# A nanobody against a centromere protein C-like target

The surface this nanobody covers is a patch of strands and loops, with hydrophobic side chains flanked by aspartates and lysines. It belongs to a centromere protein C-like sequence from Bifurcata, possibly a single domain.

Target: MYSFSAFVTDCVSSSNSHLLFISDDTVSIYKHLNTPFFSAGKLILKPLKEKGFQYSHTDTLVYHISCGKLLLTLYDQCYRLTAGDYFFIPPGNVYNIRNLLNKECVVFFTQMKGSRSENS

Starting nanobody: QVQLQESGGGLVQAGGSLRLSCATSTHISSIYYMAWFRQAPGKEREFVAVLRTSGGRTDYANSVKNRFTISRDNAKNTVYLQMNSLKPEDTAVYYCAAMKNRDLVLLDEDDINWGQGTQVTVSS

This is the structural model for those sequences.
């Protein structure tokens, strides 16, 4: 359960700390906030690399480009995006992002966690 | 849920080597990422190394790059962490982790299967 008194210190995360860091040869992921309803953090797309075609069954992913340029492929459509731009990925939609520059592209994300099936 | 059992920890002198093993209860190919994390007393758990099971690509935290190597043996359902040139700063409990999500943004505590940990102590 989330009450204000139980999560006061959990409501804030410094840019110099994180709940989880993981990296592979294409991206580095820092999760800074994580609750039952959402998570938030940053994704660093390495120079000229791409994240790979991926999707979520239940969650909406909201992205905001902090610096760099990227190519978003959402299903069969391509969008060239730059710093300041936003996009989101509805549940069930396959997407990819590719860094168009020979330098890091920094993208902030929010994962909006989806509801369980209502049929049970 | 994947069961993970680490082994191979112990006491070693600075400059020495140690190999950790992580046995999995399921075939490694059914797991998208296998990783090692570590936690020193009073510190937060930190990423050490990751292996993407498709294609065998790896990556490492900067503090261990060129000293540690993650690898696997699919026939034994085991992932290894070869640790060379060990330093006192490497002293920690080392955890094996299995992650089934291909999209690293989706990682949640519930999506990560953790082992029990194995202690590595590096003396000066």
């Amino acid at each position: 359960m989330y009450s204000f008194s139980a999560f006061v210190t959990d409501c804030v995360s410094s840019s110099n700390s994180h709940l989880l860091f993981i990296s592979d040869d294409t991206v580095s992921i820092y999760k800074h906030l994580n609750t039952p309803f959402f998570s938030a953090g940053k994704l660093i797309l390495k120079p000229l690399k791409e994240k790979g075609f991926q999707y979520s069954h239940t969650d909406t992913l909201v992205y905001h480009i902090s610096c760099g340029k990227l190519l978003l492929t959402l299903y069969d459509q391509c969008y060239r995006l730059t710093a300041g731009d936003y996009f989101f990925i509805p549940p069930g939609n396959v997407y990819n992002i590719r860094n168009l520059l020979n330098k890091e592209c920094v993208v902030f994300f929010t994962q909006m966690k989806g509801s369980r099936s209502e049929n049970s | 849920q994947v069961q993970l059992q680490e082994s191979g920890g112990g006491l070693v002198q600075a400059g020495g080597s140690l190999r950790l093993s992580c046995a999995t209860s399921t075939h490694i190919s059914s797991i998208y990422y296998m990783a090692w994390f570590r936690q020193a007393p009073g510190k937060e758990r930190e990423f050490v190394a990751v292996l993407r099971t498709s294609g065998g690509r790896t990556d490492y935290a900067n503090s261990v790059k060129n000293r540690f190597t993650i690898s696997r043996d699919n026939a034994k359902n085991t992932v290894y962490l070869q640790m060379n040139s060990l330093k006192p700063e490497d002293t920690a409990v080392y955890y094996c982790a299995a992650m089934k999500n291909r999209d690293l943004v989706l990682l949640d505590e519930d999506d990560i299967n953790w082992g029990q940990g194995t202690q590595v102590t590096v003396s000066s």

Numbering runs sequentially along each chain, without an antibody scheme. Every structure and binding outcome here is computed, and nothing has been measured. Each mutant is compared with the template, the best design up to that point.

## CDR3 along the target's strands

What happens when the binder takes the mutation Val105Asn?

Prediction: The mutant binds more weakly. In the template, Val105 rests against the target's Phe109 and makes a backbone hydrogen bond to its Lys31. Asparagine cannot be placed with confidence, but a polar amide probably suits this hydrophobic spot poorly.

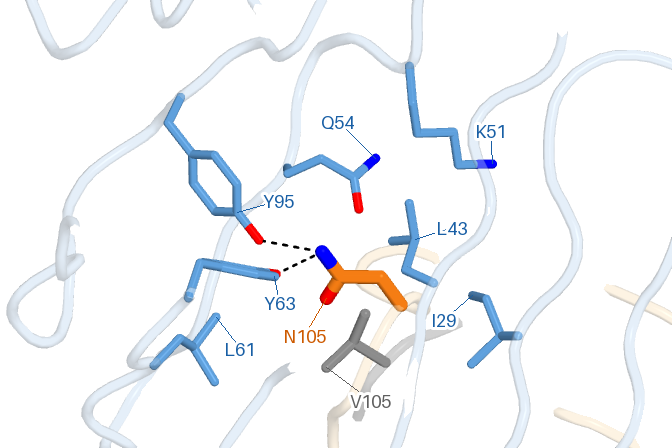
Val105Asn near target Leu43, Lys51 and Leu61, with the old side chain gray, the new one orange and target residues blue. These views use one predicted model apiece and draw its polar contacts as dashes; the text follows the consensus of the predictions, so the two can differ.

What about the longer amide of Val105Gln?

Prediction: This is also a poorer binder, with no reliable pose. Both amides could still make the backbone bond, which suggests that valine's compact, nonpolar side chain is what matters.

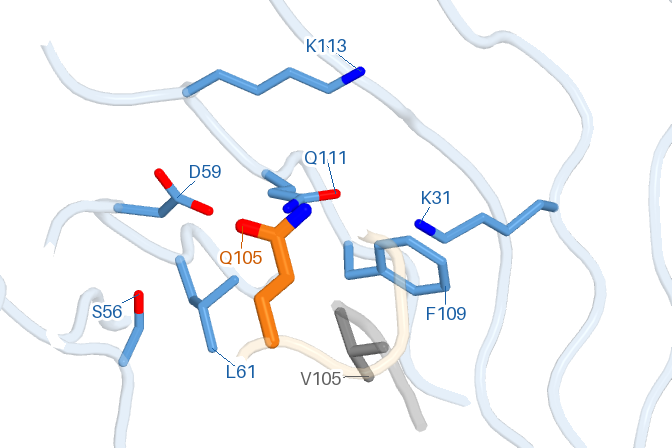
Val105Gln laid onto the template's pose, near target Lys31, Leu61 and Phe109.

How does Asp103Tyr fare?

Prediction: It binds more weakly. The binder's Asp103 forms a salt bridge with target Lys51, touches Gln54 and hydrogen-bonds to Tyr95. The mutant's arrangement is uncertain, but a neutral ring cannot keep that charge pair.

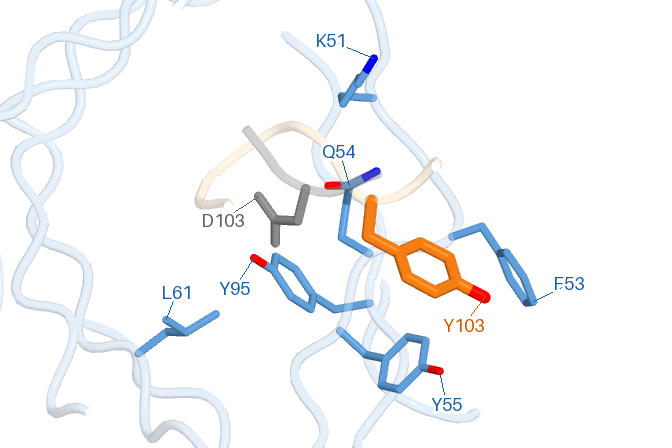
Asp103Tyr near target Lys51, Gln54 and Tyr95.

## CDR2 and the acidic loop

What does Asp59Asn do in CDR2?

Prediction: The mutant binds far more tightly, and it becomes the template. Asp59 hydrogen-bonds to target Ser23, lies against Asp24 and pairs with Lys46. Asparagine gives up that salt bridge, keeps the other contacts and adds hydrogen bonds to the backbone of Ser23 and Asp24. Unlike a carboxylate, an amide can donate hydrogen bonds, and it brings no negative charge to an acidic loop. Either may explain the gain.

Elsewhere, the binder's Val105 reaches target Lys51, while its Asp103 loses the bond to target Tyr95 and its Leu107 leaves target Ile22.

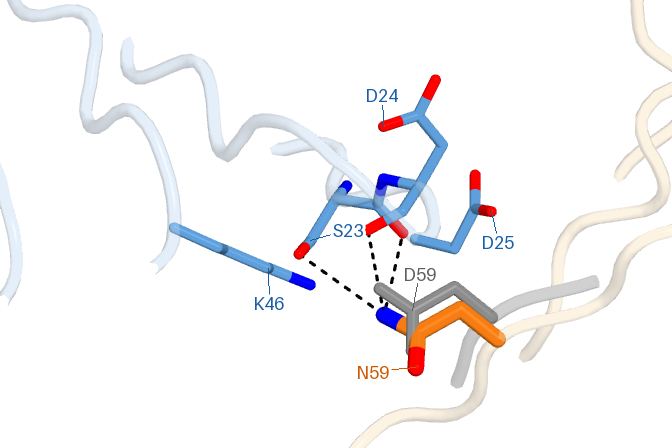
Asp59Asn near target Ser23, Asp24, Asp25 and Lys46.

And asparagine at a neighbouring site, Val50Asn?

Prediction: This is a much poorer binder. The template's Val50 sits against target Asp24, and the mutant has no dependable pose. That contact alone does not explain the loss, though valine may help support CDR2.

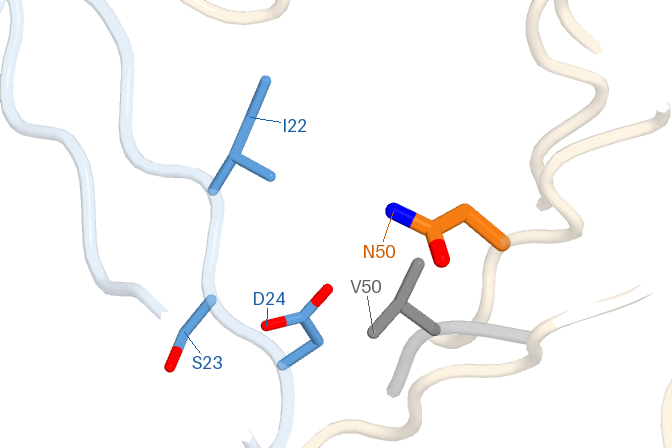
Val50Asn near target Ile22, Ser23 and Asp24.

## CDR3 around the target's Gln54 loop

How does the exchange of isomers in Leu106Ile turn out?

Prediction: It binds far more weakly. The binder's Leu106 nestles among target Ser56, Leu61 and Gln111, whereas the mutant cannot be docked confidently. Isoleucine is similarly hydrophobic but branches closer to the backbone, so shape is the likely issue.

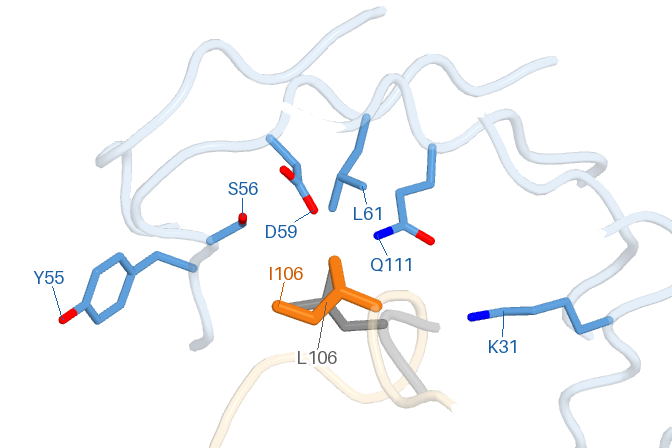
Leu106Ile near target Ser56, Leu61 and Gln111.

What follows from reversing a charge with Arg102Glu?

Prediction: The mutant is a better binder and is carried forward. Both residues hydrogen-bond to target Gln54 through their backbone, and the binder's Leu107 loses its contact with target Leu20. These contacts do not explain the gain. A negative charge may be more welcome near a surface bearing lysines.

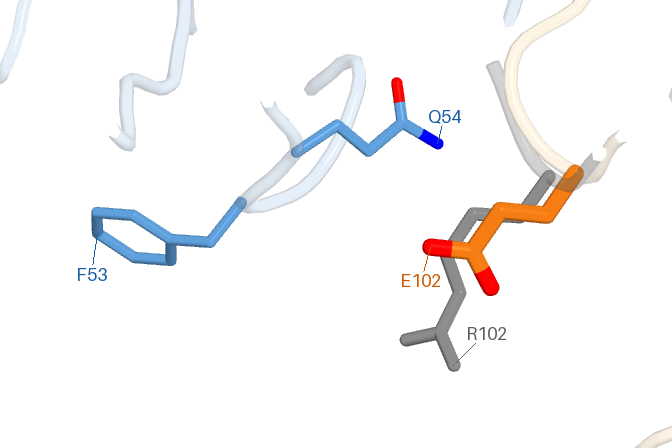
Arg102Glu near target Phe53 and Gln54.

## CDR2 beside the target's Asp24 and Asp25

What does Asn59Asp do in this template?

Prediction: It binds much more weakly, and its pose is unreliable. The template's Asn59 bonds to the backbone of target Ser23 and Asp24 and also touches Asp25. Aspartate presumably loses the amide's hydrogen bonds and puts like charges together.

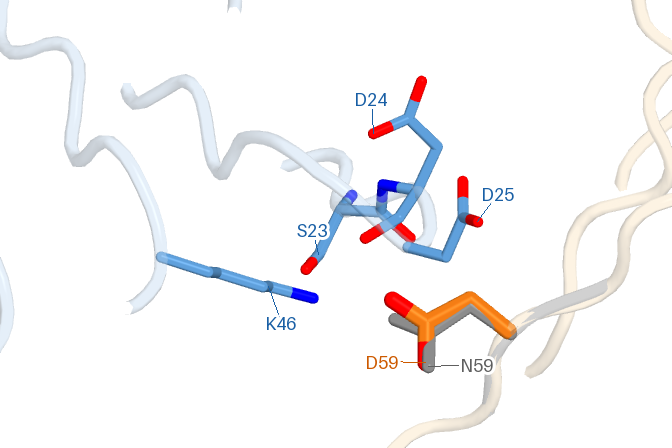
Asn59Asp laid onto the template's pose, near target Ser23, Asp24, Asp25 and Lys46.

Where does Arg57Gln leave the binder?

Prediction: It is a far poorer binder. Arg57 forms a salt bridge with target Asp25, although it also lies near the positive Lys49. Glutamine still touches Asp25, without the charge pair. In CDR3, Glu102 loses its bond to target Gln54, and Val105 loses contact with target Lys51. The cost may reflect this wider shift, so it cannot be assigned to the salt bridge alone.

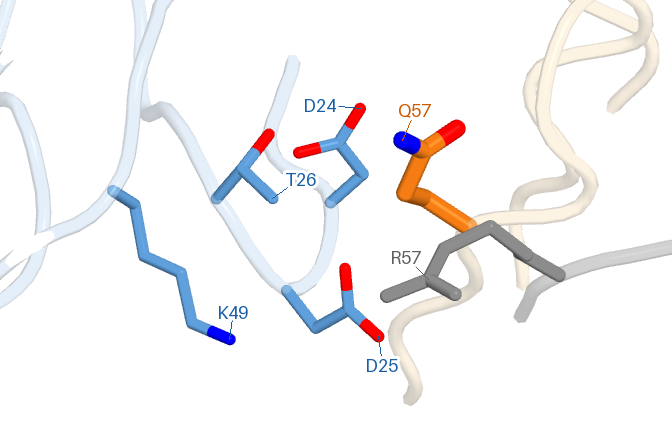
Arg57Gln near target Asp24, Asp25 and Lys49.

## CDR3 over the target's Ile22

What comes of Leu104Met?

Prediction: The mutant binds far more weakly. The binder's Leu104 lies against target Ile22 and Ile29. Methionine keeps both and extends to Asp24, while the binder's Tyr33 loses its packing against that aspartate. The longer, more flexible chain may disturb a fit that suits leucine.

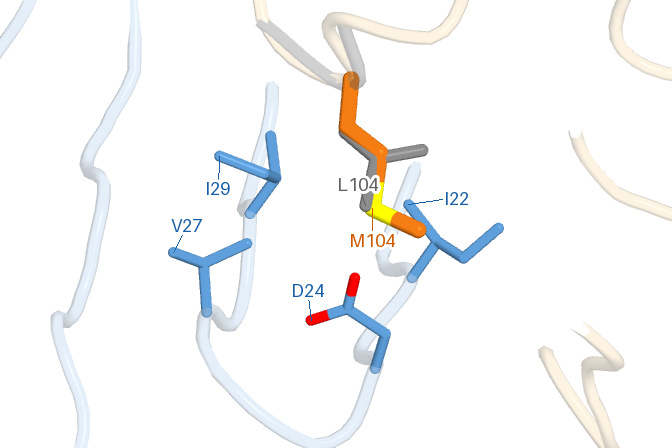
Leu104Met near target Ile22, Asp24, Val27 and Ile29.

And the opposite exchange at another position, Met99Leu?

Prediction: This one binds more tightly and becomes the template. The binder's Met99 leans on target Ile22, which leucine only grazes. Reduced contact does not explain the improvement, though a less flexible side chain might steady the base of CDR3.

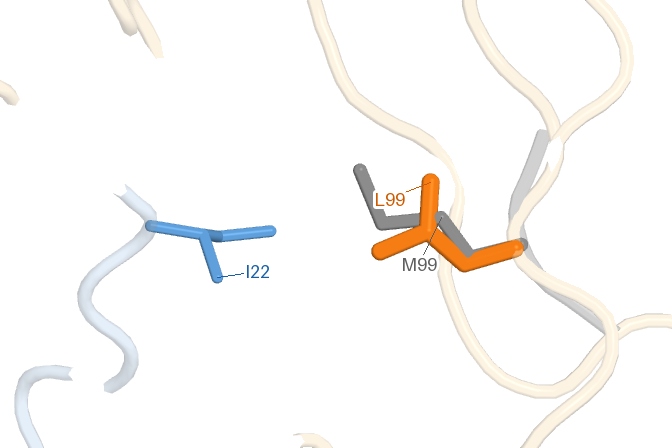
Met99Leu beside target Ile22.

## The CDR2 edge of the interface

With Leu99 in place, what does Asn59Asp do?

Prediction: It is a poorer binder. Aspartate keeps the hydrogen bond to target Ser23, touches Asp25 and regains the salt bridge with Lys46, and the binder's Leu99 settles against target Ile22. However, the bonds to the backbone of target Ser23 and Asp24 disappear. All the comparisons at position 59 favor the neutral amide.

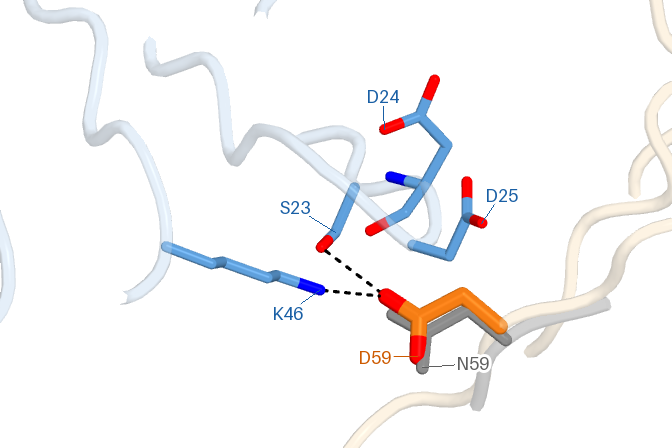
Asn59Asp near target Ser23, Asp24, Asp25 and Lys46.

What about a short side chain, as in Arg57Ser?

Prediction: Binding is about the same, and the template keeps Arg57. Serine loses the salt bridge and hardly reaches target Asp25, so that charge pair seems dispensable here. The contacts leave it unclear why glutamine fares so much worse, and the two mutants come from different templates.

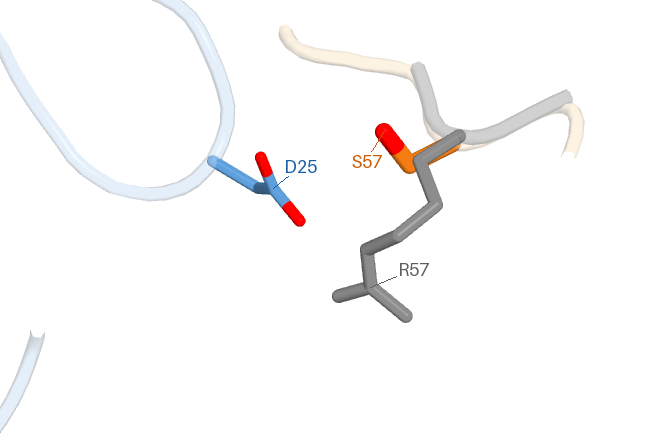
Arg57Ser beside target Asp25.

## CDR3 near the target's Lys51 and Gln54

What is the effect of Asp103Gly?

Prediction: The mutant binds far more weakly and has no trustworthy pose. The template's Asp103 pairs with target Lys51 and rests against Gln54. Glycine, like tyrosine, removes the carboxylate, pointing to the charge pair as important. It may also loosen the loop.

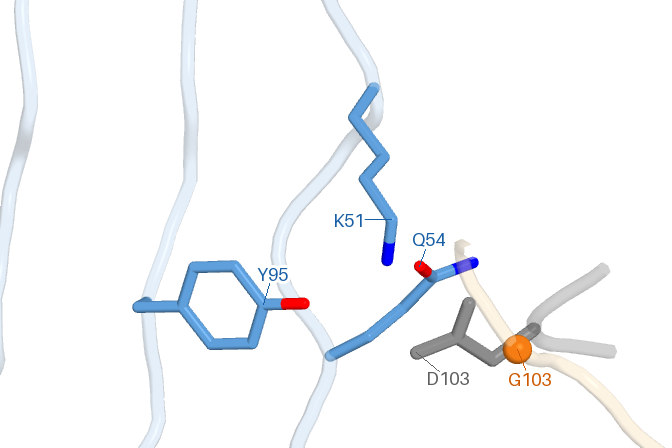
Asp103Gly laid onto the template's pose, near target Lys51, Gln54 and Tyr95.

How does Glu102Leu compare?

Prediction: It is a much poorer binder, again without a dependable placement. Glu102 bonds to target Gln54 through its backbone, which leucine could also do, so the contacts offer no explanation. Since arginine and glutamate both do better, this position may prefer a long, polar side chain.

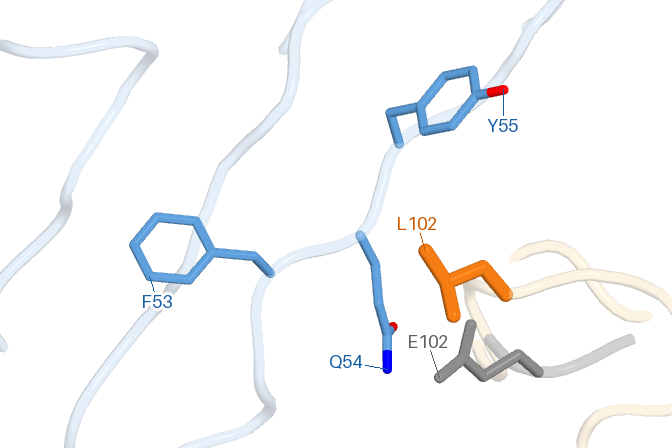
Glu102Leu near target Phe53, Gln54 and Tyr55.

## What this target wants from a binder

The best design carries Asp59Asn/Met99Leu/Arg102Glu. It is predicted to bind far more tightly than the starting nanobody, with a confidently modelled interface.

Final nanobody: QVQLQESGGGLVQAGGSLRLSCATSTHISSIYYMAWFRQAPGKEREFVAVLRTSGGRTNYANSVKNRFTISRDNAKNTVYLQMNSLKPEDTAVYYCAALKNEDLVLLDEDDINWGQGTQVTVSS

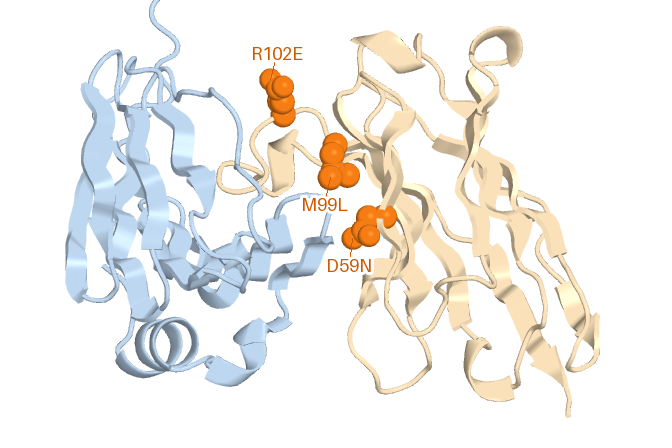
The final complex, with the target pale blue, the binder pale orange and side chains that differ from the start as orange spheres.

In CDR3, the predictions favor closely fitted hydrophobic side chains: Leu104 against target Ile22 and Ile29, Val105 against target Leu43 and Phe109, and Leu106 against target Leu61. They also favor leucine at position 99, glutamate at 102, and an aspartate at 103 to meet target Lys51.

In CDR2, they favor Asn59, which bonds to the backbone of the target's acidic loop, with valine at 50 and either arginine or serine at 57. The binder's Tyr33, Phe37, Phe47, Leu107 and Asp108 also make contacts, but are untested.

The predictions argue against a negative charge at binder position 59, amides at 50, 57 or 105, leucine at 102, and tyrosine or glycine at 103. Even conservative exchanges, methionine at 104 or isoleucine at 106, are predicted to weaken binding greatly.